Fitting a minibinder to a loop and its neighbouring helices in a DUF4142 protein

A site that mixes nonpolar side chains, exposed backbone and charged groups asks a binder to cover hydrophobic surface without stranding polar atoms away from water. The DUF4142 domain-containing protein from Verrucomicrobiota presents such a site, formed by a loop and the helices beside it.

The target sequence is: MKTQTISRLTSTTLALCGMMMLASHSNAAPKDTLDAADVKFVKTESAAGSAELKLAELGVQKAERADVKAFAEMLVTDHTQANKELNALAVEKGVDVSAVIDPKHAAEFQKLEKAGKADFDKEFLADMISDHKKCVSKFEAAAKDAKNSDVKMWADKMLPSLKAHLAKATELAAK

The starting binder, of 66 residues, is: SRRERLLRRFRRELARYDNAEDREQLEALVQEEAQRPGATDADVLNVIKIIFPLSDEEAYRIFRDL

The predicted pose of the binder on its target:
């Protein structure tokens, strides 16, 4: 299994191995692969990022307060970029990421979609606060403890934006 | 019925997802909506579209042709 050259997708990517990615049994770790914890972080945060974008888009559609709608628009912009970066990292590291949203976020979306006009903004902000608290905690842990330097650096890069989102949601919820 | 065909197609697509616990919970979300009094086929499809973040065109092609 020759994994040292797989990061080079610029030419005949098929020519080298004939046997596809068999990443469970290497005697020498390929330089671009992730350990199990880093793989789990990438998979988990890819699914969460897709869900957060979908929730943010719902906020743009349904928010009643202009300041909440503007916040949702910022979330769409920021999470669109973050998801693009994480997807590129996942491709580079050979991590398969699911298109399926996790059950917790699917249930959050369903509940928010059914919320009445009088309740939507409050419930949206509460969900954003809860979700971003979890994200900040996970990204702080990854920025500190991830083994792969690209994962570690990306987690650290995202923290200011995630903390700003949490602070803004908290400010808007206090009004 | 159209609802039954929709649910069979949903379960087939969901079976491709590796996490059995998540599959069970996601199926329960769809079944809960399908059993809700007054729920339409469009309501059930909407829950399915929450779960699969495909474009509307892709989702309709996969699930609506049933």
């Amino acid at each position: 299994m020759k994994t040292q050259t797989i990061s080079r997708l610029t030419s005949t990517t098929l020519a080298l191995c004939g046997m596809m990615m068999l990443a469970s049994h290497s005697n020498a770790a390929p330089k671009d692969t992730l350990d199990a914890a880093d793989v789990k972080f990438v998979k988990t945060e890819s699914a969460a990022g897709s869900a957060e974008l979908k929730l943010a888009e719902l906020g743009v559609q349904k928010a009643e307060r202009a300041d909440v709608k503007a916040f949702a628009e910022m979330l769409v912009t920021d999470h669109t970029q973050a998801n693009k970066e994480l997807n590129a990292l996942a491709v580079e590291k050979g991590v398969d990421v699911s298109a399926v949203i996790d059950p917790k976020h699917a249930a959050e979306f369903q509940k928010l979609e059914k919320a009445g006009k009088a309740d939507f903004d409050k419930e949206f902000l509460a969900d954003m606060i809860s979700d971003h608290k979890k994200c900040v905690s996970k990204f702080e842990a990854a920025a500190k403890d991830a083994k792969n330097s690209d994962v570690k650096m990306w987690a650290d890069k995202m923290l200011p934006s995630l903390k700003a989102h949490l602070a803004k949601a908290t400010e808007l919820a206090a009004k | 019925s159209r609802r039954e065909r929709l649910l069979r197609r949903f379960r087939r697509e969901l079976a491709r997802y590796d996490n059995a616990e998540d599959r069970e919970q996601l199926e329960a979300l769809v079944q809960e909506e399908a059993q809700r009094p007054g729920a339409t086929d469009a309501d059930v499809l909407n829950v399915i579209k929450i779960i699969f973040p495909l474009s509307d065109e892709e989702a309709y092609r996969i699930f609506r042709d049933l």

All structures and changes in binding described here come from computation, not measurement. At the outset, the binder's second helix lies against target Pro103, while its third reaches from the target's loop to Phe109. Each step makes substitutions in the reference, the best binder so far.

The first step puts tyrosine in place of Leu26 and tryptophan in place of Ile50, and predicted binding is essentially unchanged. Tyr26 hydrogen-bonds to the backbone of target Ile101, while Trp50 exchanges target Ala106 and Gln110 for Lys54. Gains and losses may cancel, and neither substitution is kept.

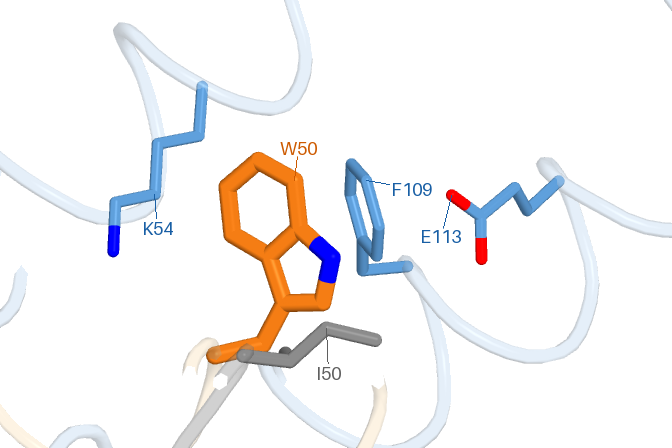
Tryptophan in place of Ile50 near target Lys54, Phe109 and Glu113, with the old binder overlaid on the new pose (old side chain gray, new orange, target blue). These views use one predicted model apiece and draw its polar contacts as dashes; some don't hold up in repeat predictions, and the text doesn't count them.

With tyrosine in place of Asp22, the design comes out ahead in the prediction and becomes the reference. The aspartate touches only target Pro103, whereas the ring also reaches Ile101 and Asp102. The benefit may come from wider coverage or from removing a negative charge near target Asp102.

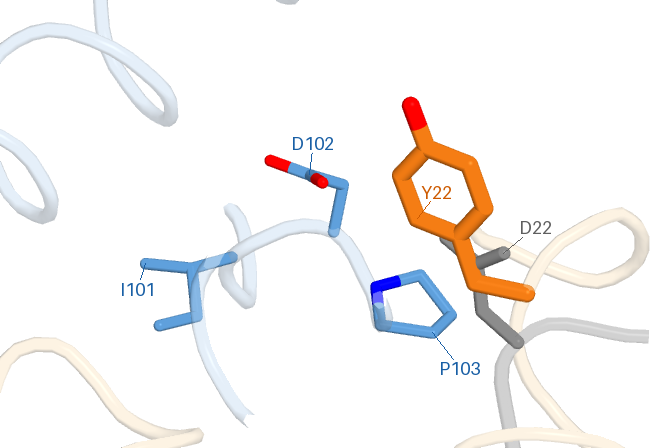
Tyrosine in place of Asp22 beside target Ile101, Asp102 and Pro103.

Histidine in place of Tyr17, glutamate in place of Tyr22 and serine in place of Ala39 together score below the reference. His17 hydrogen-bonds to target Ser98 but leaves Ala99, Glu22 retains only target Pro103, and residue 39 stays off the interface. Restoring an acid at position 22 may contribute.

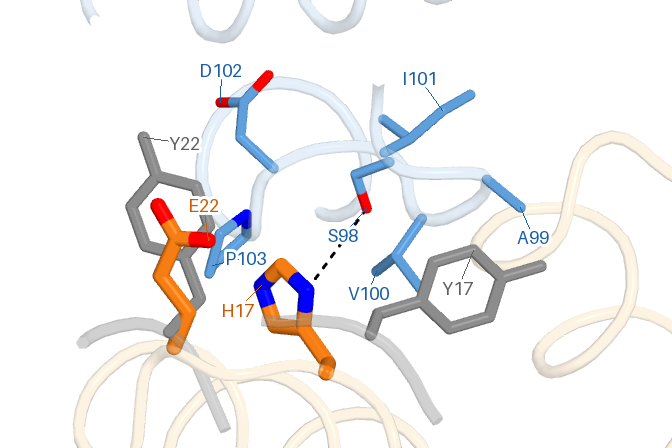
Histidine in place of Tyr17 and glutamate in place of Tyr22 along target Ser98 to Pro103.

Next come threonine in place of Val47, phenylalanine in place of Pro53 and asparagine in place of Ser55. Predicted binding is stronger, and all three are kept. Where proline meets only target Ala99, Phe53, in a shifted pose, spans the target's helix (Ala47, Ser50, Ala51) and loop (Ala99 to Ile101). Filling this largely nonpolar space is the likeliest cause, since Thr47 only grazes target Gln110 and Asn55 has no lasting contact.

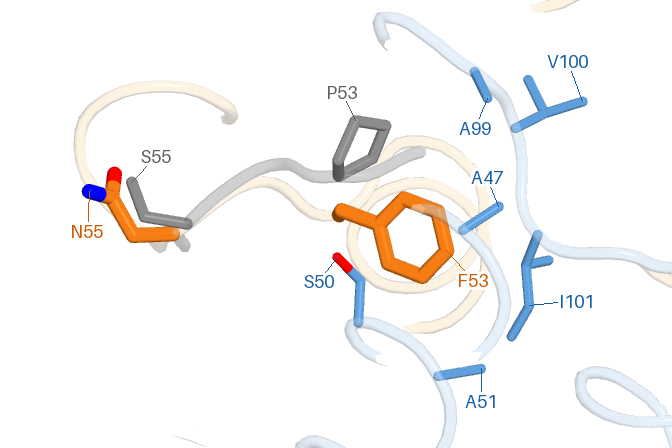
Phenylalanine in place of Pro53 and asparagine in place of Ser55, with target Ala47, Ser50, Ala51 and Ala99 to Ile101.

Asparagine in place of Leu26 with glutamine in place of Asn46 scores far below the reference. The pose shifts, and Asn26 trades packing against target Val100 and Pro103 for a hydrogen bond to the Ile101 backbone. Gln46 loses the hydrogen bond to target Glu113. The step does not separate these effects.

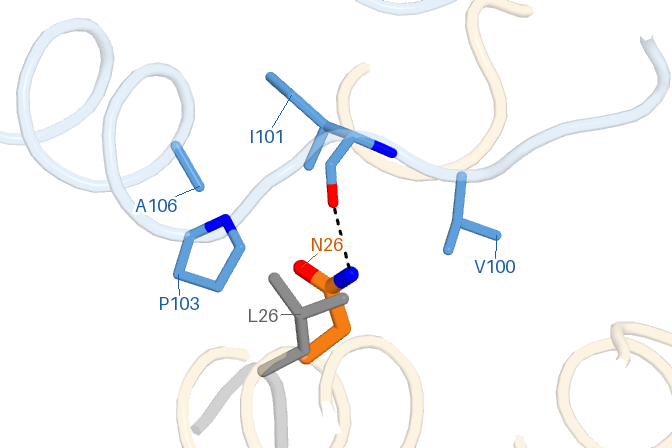
Asparagine in place of Leu26 near target Val100, Ile101 and Pro103.

A design with valine in place of Ile50 and glutamate in place of Ile51 is predicted to bind far more weakly and cannot be placed reliably. The isoleucines cover target Phe109, Val100 and Ile101, a nonpolar surface that probably suits a carboxylate poorly.

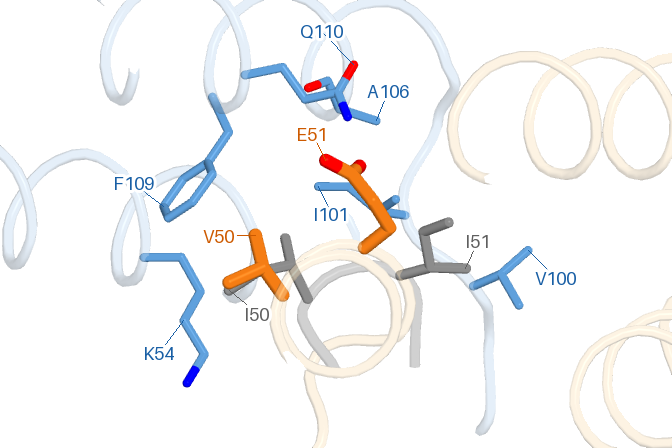
Valine in place of Ile50 and glutamate in place of Ile51, overlaid on the earlier pose near target Val100, Ile101 and Phe109.

Serine in place of Gln25 and asparagine in place of Phe53 leave the design behind in the prediction. Ser25 still meets target Pro103, but Asn53 touches only target Lys54. Vacating the space between helix and loop seems the greater cost.

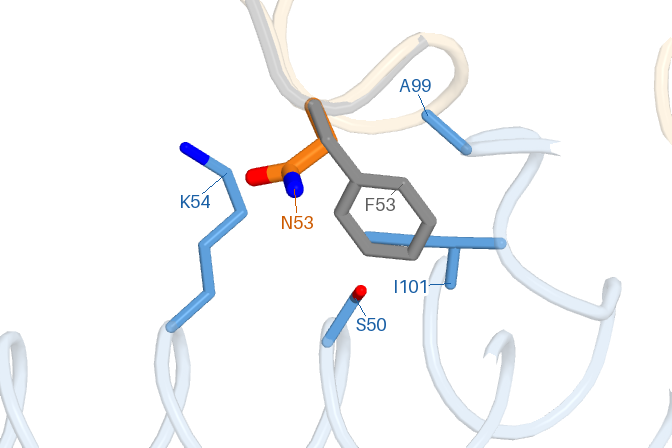
Asparagine in place of Phe53 near target Ser50, Lys54, Ala99 and Ile101, with the old binder overlaid on the new pose.

With proline in place of Ile51 and tyrosine in place of Phe53, predicted binding is much weaker. Pro51 keeps the backbone hydrogen bond to target Ile101 but loses isoleucine's packing, and in the shifted pose Tyr53 meets only target Lys54 and Ile101. The backbone bond alone appears insufficient.

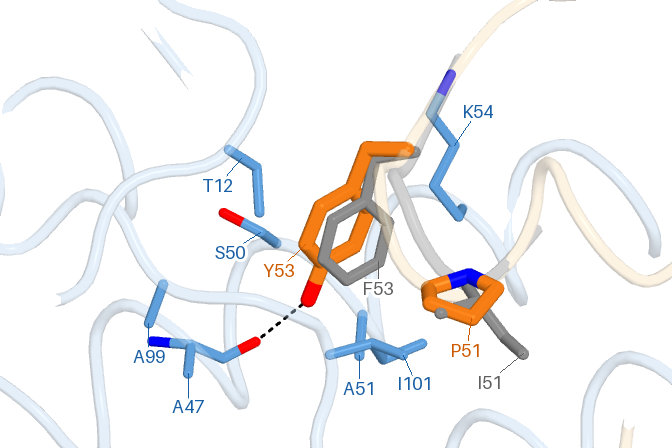
Proline in place of Ile51 and tyrosine in place of Phe53 near target Ala47, Lys54 and Ile101, with the old binder overlaid on the new pose.

Methionine in place of Leu26 and glutamine in place of Ile51 score far below the reference. No dependable pose emerges. Both original residues rest against target Val100, and a polar side chain at position 51 may undermine that packing.

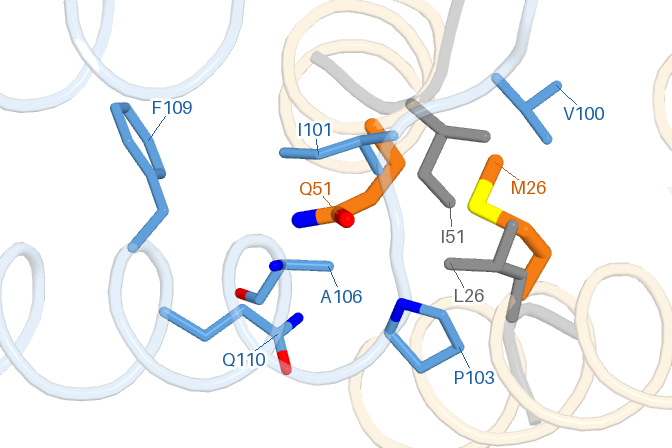
Methionine in place of Leu26 and glutamine in place of Ile51, overlaid on the earlier pose near target Val100, Ile101 and Pro103.

The next step places alanine in place of Tyr17 and arginine in place of both Gln25 and Gln31, and comes out far behind in the prediction. The binder docks differently. Ala17 only brushes target Ala99, where tyrosine covers Ala99 and Val100. Arg25 still meets target Pro103, and residue 31 has no stable partner. Either the lost ring or the added charge could be responsible.

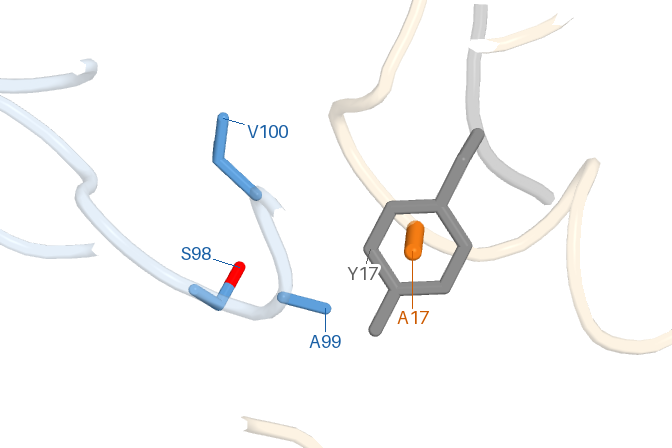
Alanine in place of Tyr17 beside target Ser98, Ala99 and Val100.

Alanine in place of Glu33 with tryptophan in place of Phe53 greatly weakens predicted binding, leaving the pose uncertain. Alanine cannot form Glu33's salt bridge to target Lys114, and the indole may be too large for the space phenylalanine occupies.

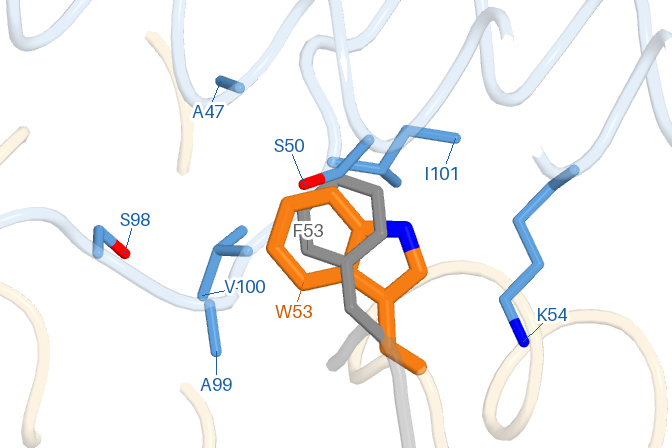
Tryptophan in place of Phe53 among target Ala47, Ser50, Lys54 and Ser98 to Ile101.

Asparagine in place of Leu26, now with glutamate in place of Ile62, scores above the reference and replaces it. Asn26 hydrogen-bonds to the backbone of target Ile101 while touching Pro103, and Glu62 makes no persistent contact. As the pose shifts, binder Asp18 gains a salt bridge to target Lys43 and a backbone hydrogen bond to Ala99, while links to target Glu113 and Lys114 lapse. Binder Phe53 now lies against target Lys54 and Phe109, with binder Leu54 and Asn55 taking over much of its former site. Given its earlier result, Asn26 seems to depend on the accompanying substitution, and the contacts do not explain Glu62's part.

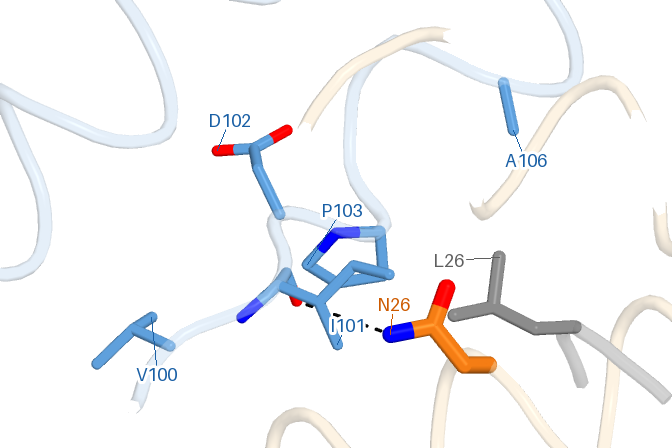
Asparagine in place of Leu26 beside target Val100 to Pro103 and Ala106.

Threonine in place of Glu33, tyrosine in place of Ile50 and glutamine in place of Phe53 put the design far behind in the prediction, with no trustworthy pose. Glu33 hardly reaches the target in the reference, whereas Ile50 and Phe53 both cover target Phe109, so disturbed packing there is the more plausible cause.

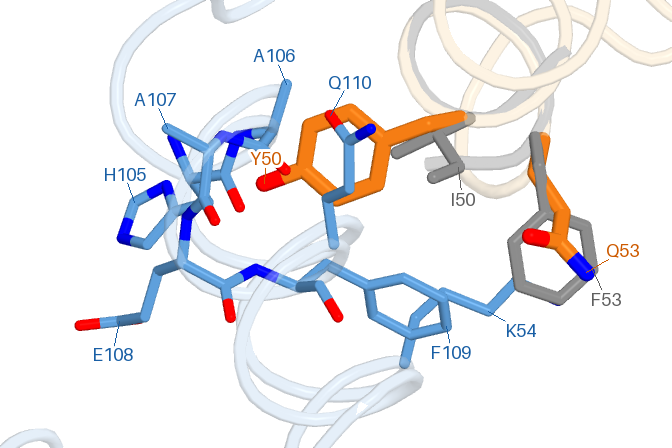
Tyrosine in place of Ile50 and glutamine in place of Phe53, overlaid on the earlier pose near target Lys54 and His105 to Gln110.

With phenylalanine in place of Gln25 and valine in place of Asn55, the design is predicted to bind far more weakly, and its placement is unresolved. Gln25 lies against target Pro103, and Asn55 hydrogen-bonds to the backbone of target Ala47 and Asp102. Valine's side chain cannot make such bonds, which may explain the decline.

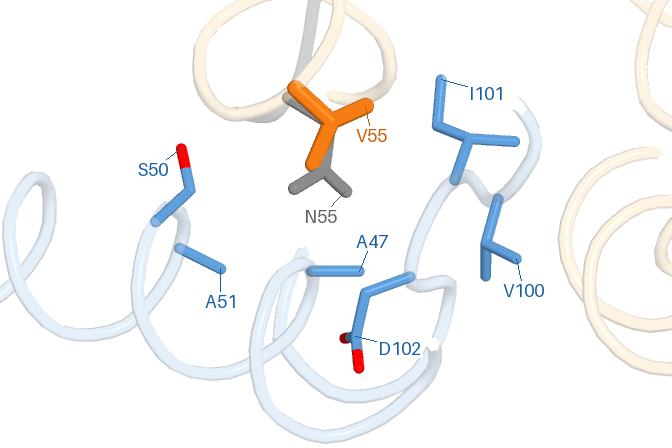
Valine in place of Asn55, overlaid on the earlier pose near target Ala47, Ile101 and Asp102.

Isoleucine in place of Phe52, leucine in place of Phe53 and phenylalanine in place of Leu54 score far below the reference and yield no reliable pose. In the reference, Phe52 covers target Ile101, and Leu54 nests among target Ala51, Lys54, His105, Ala106 and Phe109. All three replacements are nonpolar, suggesting that shape matters here as well as hydrophobicity.

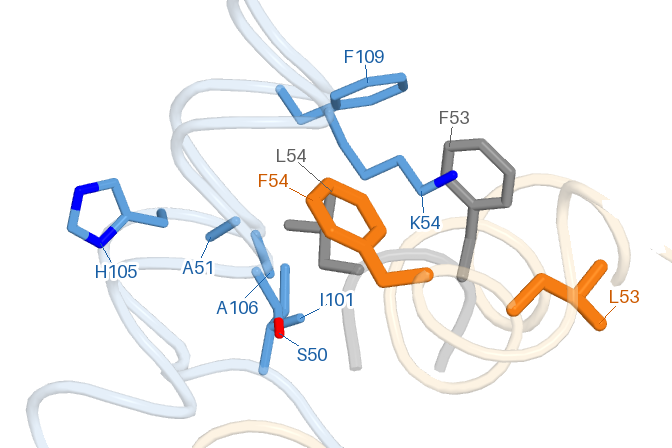
Leucine in place of Phe53 and phenylalanine in place of Leu54 among target Ala51, Lys54, His105 and Phe109.

Arginine in place of Gln25, on its own, makes predicted binding much weaker. The binder adopts another pose, in which Arg25 leaves target Pro103 to hydrogen-bond with the Ala99 backbone. A long, charged side chain appears ill suited here, and may also have contributed when it accompanied Ala17.

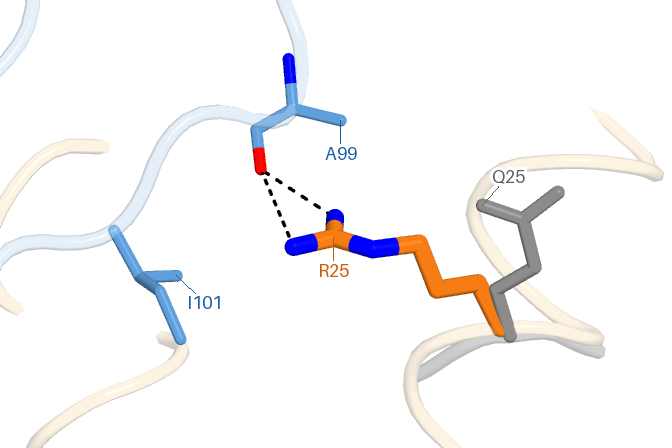
Arginine in place of Gln25 near target Ala99 and Ile101, with the old binder overlaid on the new pose.

With alanine in place of Tyr22 and valine in place of Thr47, the design is predicted to bind more tightly, and both are kept. Tyr22's broad contacts, including a hydrogen bond to target Lys104, shrink to Ile101 and Pro103. Meanwhile binder Asn26 moves its hydrogen bond to the backbone of target Asp102, and binder Leu29 settles against target Ala106 and Ala107. Residue 47 skims target Gln110 either way. A small residue at position 22 may let the helix seat better, and tyrosine's earlier benefit may have owed much to removing the acid.

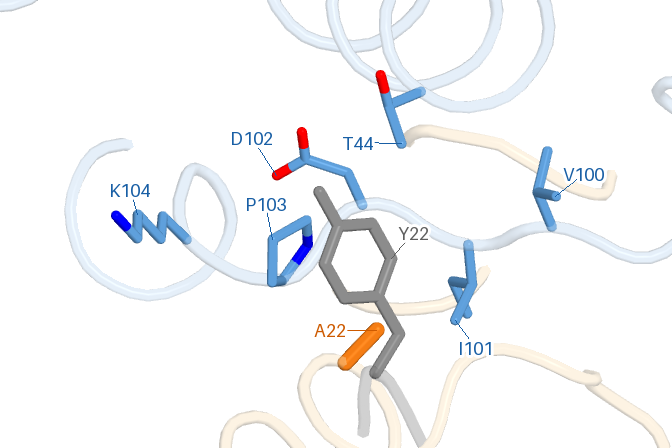
Alanine in place of Tyr22 near target Thr44 and Val100 to Lys104.

This design is the best overall, scoring far above the start with a confidently predicted interface: SRRERLLRRFRRELARYDNAEAREQNEALVQEEAQRPGATDADVLNVIKIIFFLNDEEAYREFRDL

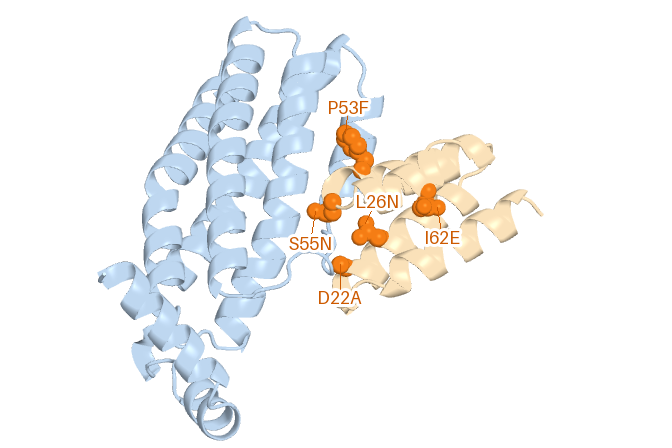
The whole final complex, with the target pale blue, the binder pale orange and side chains that differ from the start as orange spheres.

The predictions favor a closely fitted nonpolar core, with binder Ile50, Phe53 and Leu54 around target Phe109, and binder Tyr17 and Phe52 against target Ile101. Around it they favor polar partners for the target's backbone, supplied by binder Asn26, Asn55 and the main chain of Asp18, whose side chain pairs with target Lys43. Beside target Pro103, the binder does best with an uncharged residue at position 22, where alanine suffices, and glutamine at 25. Arginine at 25 is the clearest thing to avoid. With less certainty, because they come in combination with other substitutions, the predictions also disfavor a polar residue or proline at binder position 51, valine at 55, loss of Tyr17, and replacing Phe53 or reshaping its neighbours.